Substitutions in a nanobody against a ribosomal protein acetyltransferase

The target is [ribosomal protein bS18]-alanine N-acetyltransferase from a Cloacimonadota bacterium.

Target sequence: MLTFRGIRKGDIERIVELEALCFEDPWPAEAFEIPDYQFSYVALEGDLIIGYIINIVALDEASIASIGIHPDFQRRGYASKLLRHTLRMFKEVGICKVFLDVRPSNRAARNLYLKHGFRYLGVRKGYYQSPPEDALVMAKIEGNNEIL

Starting nanobody, numbered sequentially: QVQLVESGGGSVQAGGSLRLSCAASGKFDEIDAMGWFRQAPGKEREGVAALLLNPRITYYADSVKGRFTVSLDNAKNTVYLQMNSLKPEDTALYYCAAALAVSDDVLSPEDYKYWGQGTQVTVSA

The predicted pose of the binder on its target:
Amino acid sequence: MLTFRGIRKGDIERIVELEALCFEDPWPAEAFEIPDYQFSYVALEGDLIIGYIINIVALDEASIASIGIHPDFQRRGYASKLLRHTLRMFKEVGICKVFLDVRPSNRAARNLYLKHGFRYLGVRKGYYQSPPEDALVMAKIEGNNEIL
Amino acid sequence: QVQLVESGGGSVQAGGSLRLSCAASGKFDEIDAMGWFRQAPGKEREGVAALLLNPRITYYADSVKGRFTVSLDNAKNTVYLQMNSLKPEDTALYYCAAALAVSDDVLSPEDYKYWGQGTQVTVSA
Repeated sequence: MLTFRGIRKGDIERIVELEALCFEDPWPAEAFEIPDYQFSYVALEGDLIIGYIINIVALDEASIASIGIHPDFQRRGYASKLLRHTLRMFKEVGICKVFLDVRPSNRAARNLYLKHGFRYLGVRKGYYQSPPEDALVMAKIEGNNEIL
Repeated sequence: QVQLVESGGGSVQAGGSLRLSCAASGKFDEIDAMGWFRQAPGKEREGVAALLLNPRITYYADSVKGRFTVSLDNAKNTVYLQMNSLKPEDTALYYCAAALAVSDDVLSPEDYKYWGQGTQVTVSA
């Protein structure tokens, strides 16, 4: 059974491990030493942390900075469940604009975000380095009257 | 390492009110959610109300929305359930519970690791 909770300082070592398993160009450990883990979550199977999402929140906006699921637990819908949980928490506290960057080559992540109502906004040239790649900028904006 | 002690149960006539308290002791900083559950004779334990702690969000079963209110006094590590407009069908043993992490169904008893002993609420017609 998959459960979720807020990130604690004691989780960072495990999150760094997961990041290194998920990405060719993982964040350095120091990048995870943020002053506030508000609205960032771990996903657990039993007592085991098997996924994470790191968010940066300001006012009514958030950016999804990183999301990862342990390779052995992928393709079970767990990333979708973690993202859905996160977006529900955002909605409960009035965060109505959510942004992210994603590699064009990461078709699984792009499809995940599209499924959850994210749409393409633009491109950041040269954003990724190993390997070099542009980033697609995606956003989810709440409301029937919200215009790009 | 969290102990939970409920109080405030009793007998009341329909339309009345009761306030339940749940005093928590031990390692409270590891708790992500607090919940109230109830079990009537011959029925399964069901979620009544819950409070997520990060962010602070309340959830209610449909049967109690508008009548019951969950709250937390951080200074006392005490969770309350204010029960108004009580009905005979609210008669049950009421439990306080705490969870380290929750699924998308925050009122699911399976997510809650620590439980109180329960306090009886009886509502007469």

All structures here are computed models of binder and target, and every binding outcome is predicted from them rather than measured.

1. If the binder carries isoleucine in place of Asn54, does its binding get stronger? Result: No, it is predicted to weaken greatly. Asn54, in CDR2, only grazes the target's Tyr41, yet with isoleucine the binder cannot be reliably placed. So faint a contact does not explain the loss, though the loop may tolerate a branched, nonpolar side chain poorly here. The starting nanobody remains the working design.

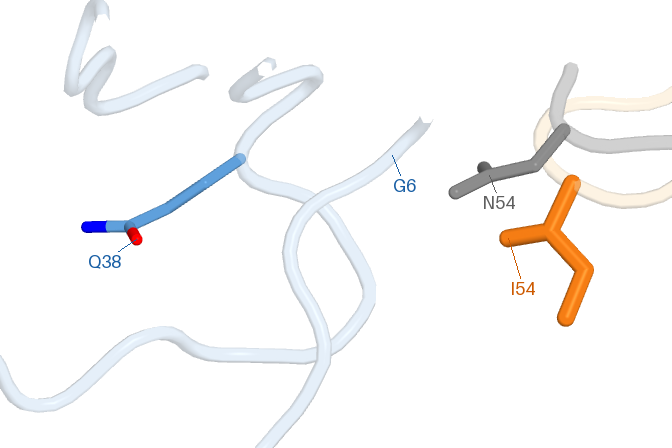
Isoleucine in place of Asn54 near target Gly6 and Gln38, with the old side chain gray, the new one orange and target residues blue. In every panel, a dashed line is a polar contact in that particular model; the description keeps to bonds found in a majority of the models.

2. With tyrosine in place of Ser103 and asparagine in place of Lys113, does this design bind more tightly than the working design? Result: No, far less tightly in the prediction. In CDR3, Ser103 brushes target Leu2 and Thr3, while Lys113 makes no lasting contact. The variant has no dependable pose. Tyrosine may be too bulky, but either substitution could be responsible.

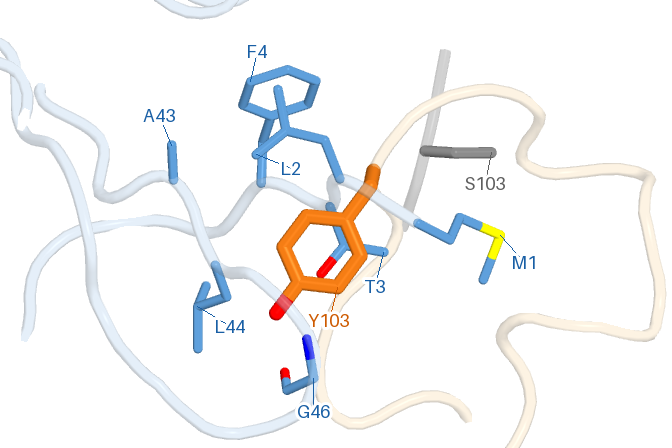
Tyrosine in place of Ser103, overlaid on the earlier pose, near target Met1, Leu2, Thr3 and Phe4.

3. Do serine in place of Tyr59 and lysine in place of Asp104 strengthen the binder's hold? Result: No, predicted binding gets much weaker. Tyr59, in CDR2, lies at the fringe of target Arg88 and Met89. Asp104, in CDR3, makes a salt bridge and a backbone hydrogen bond to that arginine. No convincing complex forms afterward, plausibly because lysine sets one positive charge against another, although losing the tyrosine may contribute.

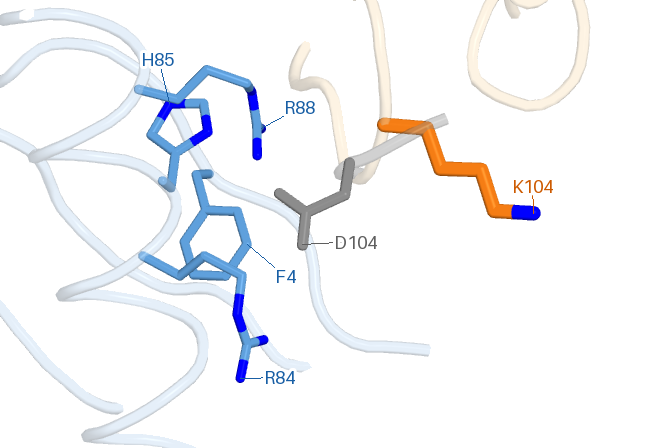
Lysine in place of Asp104 near target Arg84, His85 and Arg88.

4. Does the binder gain or lose affinity with glutamate in place of Asp104? Result: Neither; predicted affinity is about conserved. Where aspartate pairs with target Arg88, the longer glutamate forms salt bridges with both Arg84 and Arg88 but lacks the backbone hydrogen bond. Negative charge appears to matter more than length. The working design keeps aspartate.

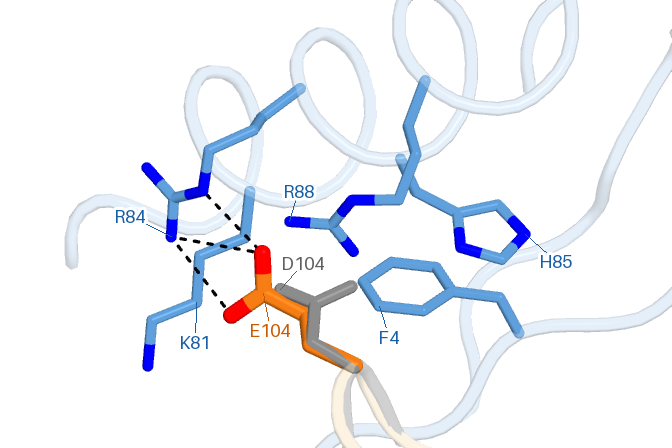
Glutamate in place of Asp104 near target Lys81, Arg84 and Arg88.

5. Suppose we are considering a design with methionine in place of Leu100 and asparagine in place of Asp104. Does it bind better or worse? Result: Worse; computed binding drops steeply. Leu100, in CDR3, only skims target Arg5 and Arg8. Asparagine keeps roughly the shape of aspartate but lacks the charge for a salt bridge to target Arg88, and the binder's placement becomes uncertain. Charge is again the likely explanation, though methionine is not tested alone.

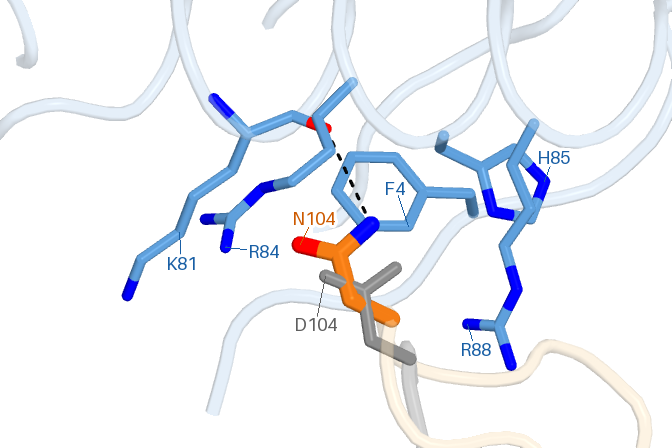
Asparagine in place of Asp104 near target Lys81, Arg84 and Arg88.

6. Aspartate in place of Glu30 would impair recognition of the target. True? Result: Not true; predicted recognition stays steady. Either residue at this CDR1 position makes a backbone hydrogen bond to target Arg8, which presumably depends little on side-chain length. Glu30 stays.

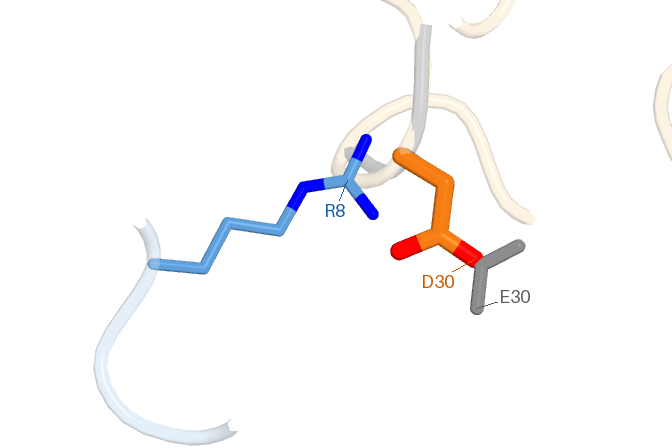
Aspartate in place of Glu30 beside target Arg8.

7. If the binder carries threonine in place of Ile31, does binding get stronger? Result: No, it is expected to stay about the same. Ile31, in CDR1, has a glancing contact with target Arg8, and the smaller threonine has no consistent partner. That contact seems to be worth little. The working design is unchanged.

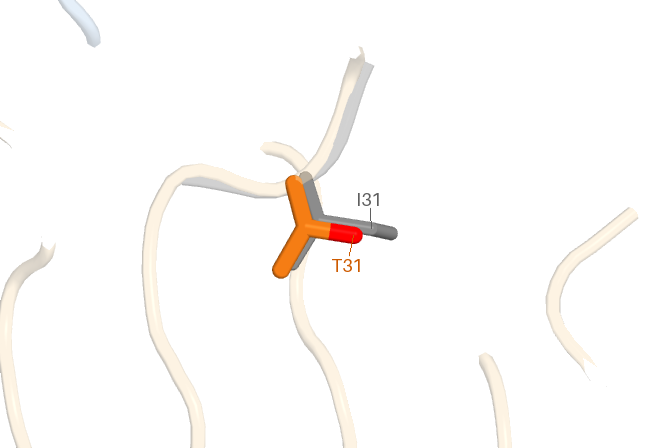
Threonine in place of Ile31, with no target residue near enough to draw.

8. With tyrosine in place of Asp32, does this design bind more tightly than the working design? Result: Yes, it is predicted to bind more tightly. Asp32, in CDR1, rests against target Arg5. Tyrosine keeps that contact, lies against target Phe4 and His85, and hydrogen-bonds to the histidine. Binder Asn54 also gains a hydrogen bond to target Gln38. The ring probably fills space between strand and helix that aspartate cannot reach. This becomes the working design.

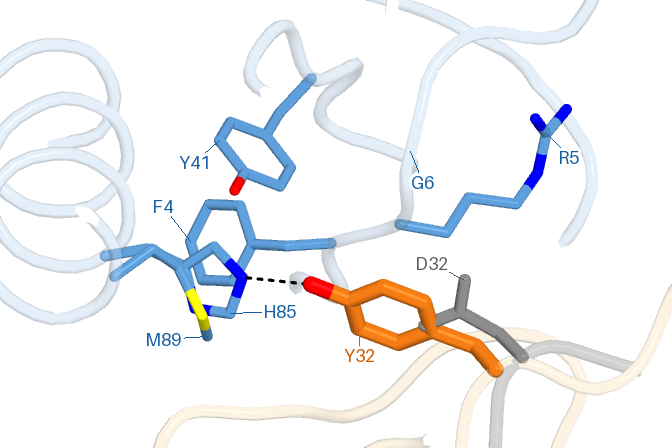
Tyrosine in place of Asp32 among target Phe4, Arg5, Tyr41 and His85.

9. Do proline in place of Leu52 and glycine in place of Asn54 strengthen the binder's hold? Result: No, modelled binding gets far weaker. In CDR2, Leu52 sits against target Met89, and Asn54 touches and hydrogen-bonds to target Gln38. The variant finds no trustworthy pose. Proline restricts a backbone and glycine loosens it, so either might disturb the loop.

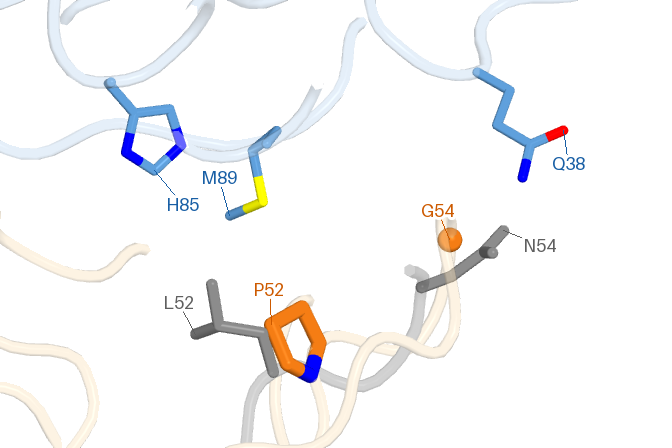
Proline in place of Leu52 and glycine in place of Asn54 near target Gln38, His85 and Met89.

10. Does the binder gain or lose affinity with methionine in place of Pro55 and asparagine in place of Asp111? Result: It gains predicted affinity. Pro55, in CDR2, meets a hydrophobic patch of target Phe39, Met89 and Val93. Flexible methionine covers the same patch and reaches target Gln38. In CDR3, residue 111 grazes target Met1 and Thr3 both before and after. Elsewhere, binder Glu110 gains contact with target Met1, while binder Tyr32 loses its packing against target His85 and binder Asn54 its hydrogen bond to target Gln38. The contacts point toward methionine, but neither substitution is isolated. Both carry forward.

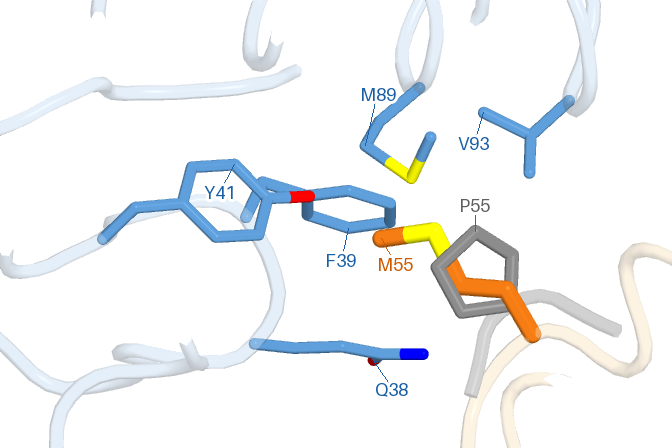
Methionine in place of Pro55 near target Gln38, Phe39, Met89 and Val93.

11. Suppose we are considering glutamate in place of Leu100. Does that design bind better or worse? Result: Neither; the prediction is about the same. Glutamate, like leucine, only skims target Arg5 and Arg8, although binder Glu30 now settles against the latter. No salt bridge forms, which suggests that merely having opposite charges nearby is not enough. Leu100 stays.

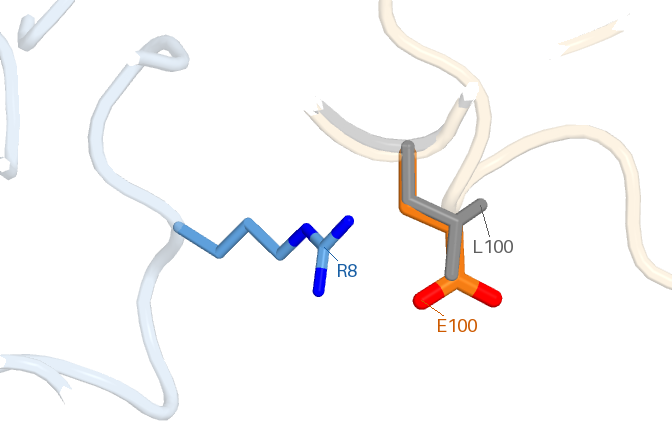
Glutamate in place of Leu100 near target Arg8.

12. Threonine in place of both Ser103 and Asp104 would impair recognition. True? Result: True, predicted recognition is severely impaired. Residue 103 touches target Met1 either way. In the working design, Asp104 now forms its salt bridge with target Arg84, and threonine trades this for contact with target Phe4. Binder Ile57 also reaches target Val93, but the added packing apparently cannot replace the charge pair.

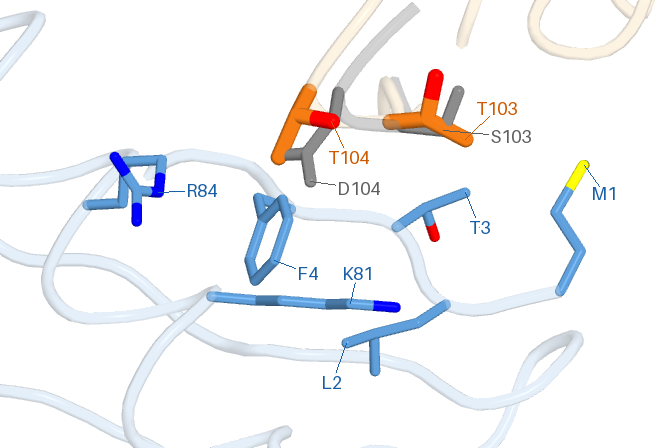
Threonine in place of both Ser103 and Asp104 near target Met1, Phe4 and Arg84.

13. If the binder carries proline in place of Ser103 and serine in place of Asp104, does binding get stronger? Result: No, it is predicted to weaken sharply. Proline keeps the contact with target Met1, and both it and binder Asn111 rest against target Thr3. Serine, however, gives up the salt bridge to target Arg84 and scarcely reaches target Phe4 and Arg88. The missing acid is again the likeliest cause.

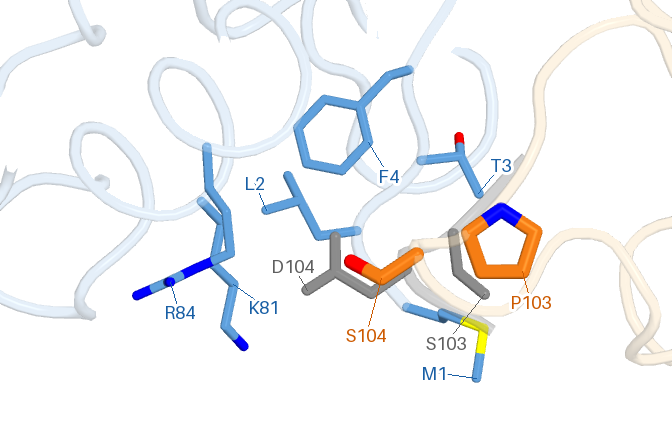
Proline in place of Ser103 and serine in place of Asp104 near target Met1, Thr3, Phe4 and Arg84.

14. With phenylalanine in place of Tyr32 and proline in place of Met55, does this design bind more tightly than the working design? Result: No, less tightly in the model. Phenylalanine still leans on target Arg5 but has no hydroxyl to bond with target His85. Proline retains target Phe39 and Val93 while losing Gln38 and Met89. Either loss could matter, and neither substitution is kept.

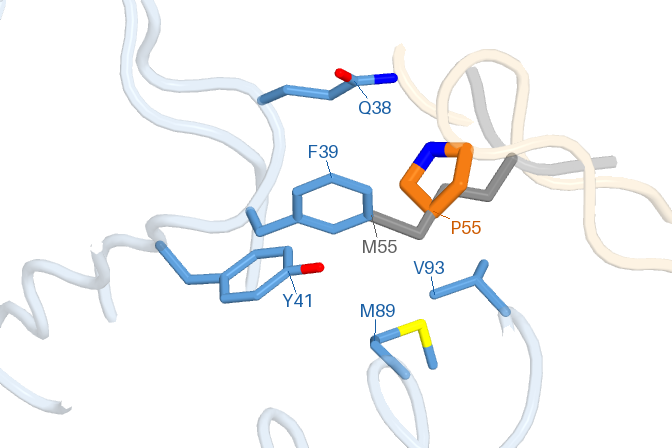
Proline in place of Met55 near target Gln38, Phe39, Met89 and Val93.

15. Do valine in place of Leu52 and glutamate in place of Leu100 strengthen the binder's hold? Result: No, predicted binding stays roughly where it was. The shorter valine loosens the contact with target Met89, and residue 100 remains at the edge of target Arg5 and Arg8. Binder Tyr59 gains packing against target Arg88, perhaps compensating. The working design stands.

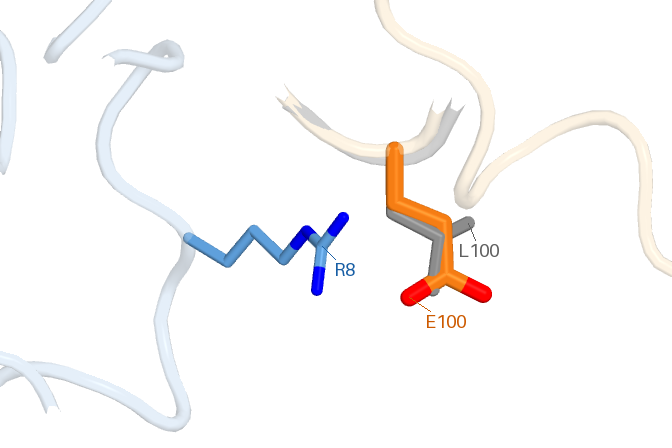
Glutamate in place of Leu100 beside target Arg8.

16. Does the binder gain or lose affinity with valine in place of Leu52 and threonine in place of Ile57? Result: It gains affinity in the prediction. Here valine preserves leucine's contact with target Met89. Also in CDR2, threonine keeps isoleucine's contacts with target Met89 and Glu92 and adds Arg88. Binder Tyr32 regains packing against target Phe4 and His85, and binder Asn54 hydrogen-bonds to the backbone of target Gln38. A small polar residue may suit this partly charged helix face. Valine appears neutral in design 15, which hints at threonine, but the two may act together. Both are kept.

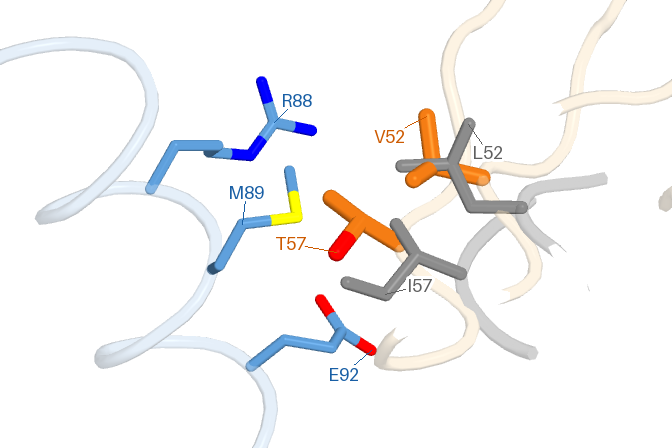
Threonine in place of Ile57 and valine in place of Leu52 near target Arg88, Met89 and Glu92.

Design 16 is the best overall and is predicted to bind far better than the starting nanobody, with a confidently modelled interface. Its new residues are Tyr32, Val52, Met55, Thr57 and Asn111.

Final sequence: QVQLVESGGGSVQAGGSLRLSCAASGKFDEIYAMGWFRQAPGKEREGVAALVLNMRTTYYADSVKGRFTVSLDNAKNTVYLQMNSLKPEDTALYYCAAALAVSDDVLSPENYKYWGQGTQVTVSA

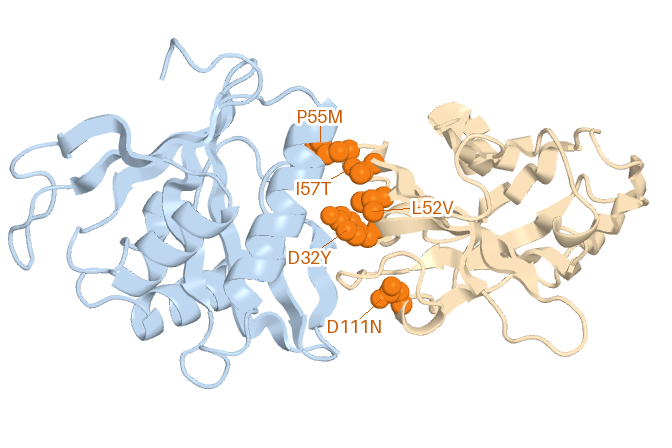
The whole final complex, with the target pale blue, the binder pale orange and side chains that differ from the start as orange spheres.

What, then, does this target want from a binder? In CDR1, the predictions favor tyrosine at 32, with its ring against target Phe4, Arg5 and Tyr41 and a hydrogen bond to target His85. In CDR2, they favor leucine or valine at 52 against target Met89, asparagine at 54 for hydrogen bonds to target Gln38 and Tyr41, a flexible hydrophobic side chain at 55 over target Phe39, Met89 and Val93, and probably threonine at 57. In CDR3, they favor an acid at 104 facing target Arg84 or Arg88, alongside the backbone pairing of binder Val102 with target Phe4.

Binder positions 30, 31 and 100 tolerate the single substitutions tried, without predicted gain. The predictions argue against isoleucine at 54, proline at 52 with glycine at 54, and tyrosine at 103 with asparagine at 113. Most consistently, they disfavor removing the negative charge at 104: every design that does so fares far worse, though each also carries a second substitution.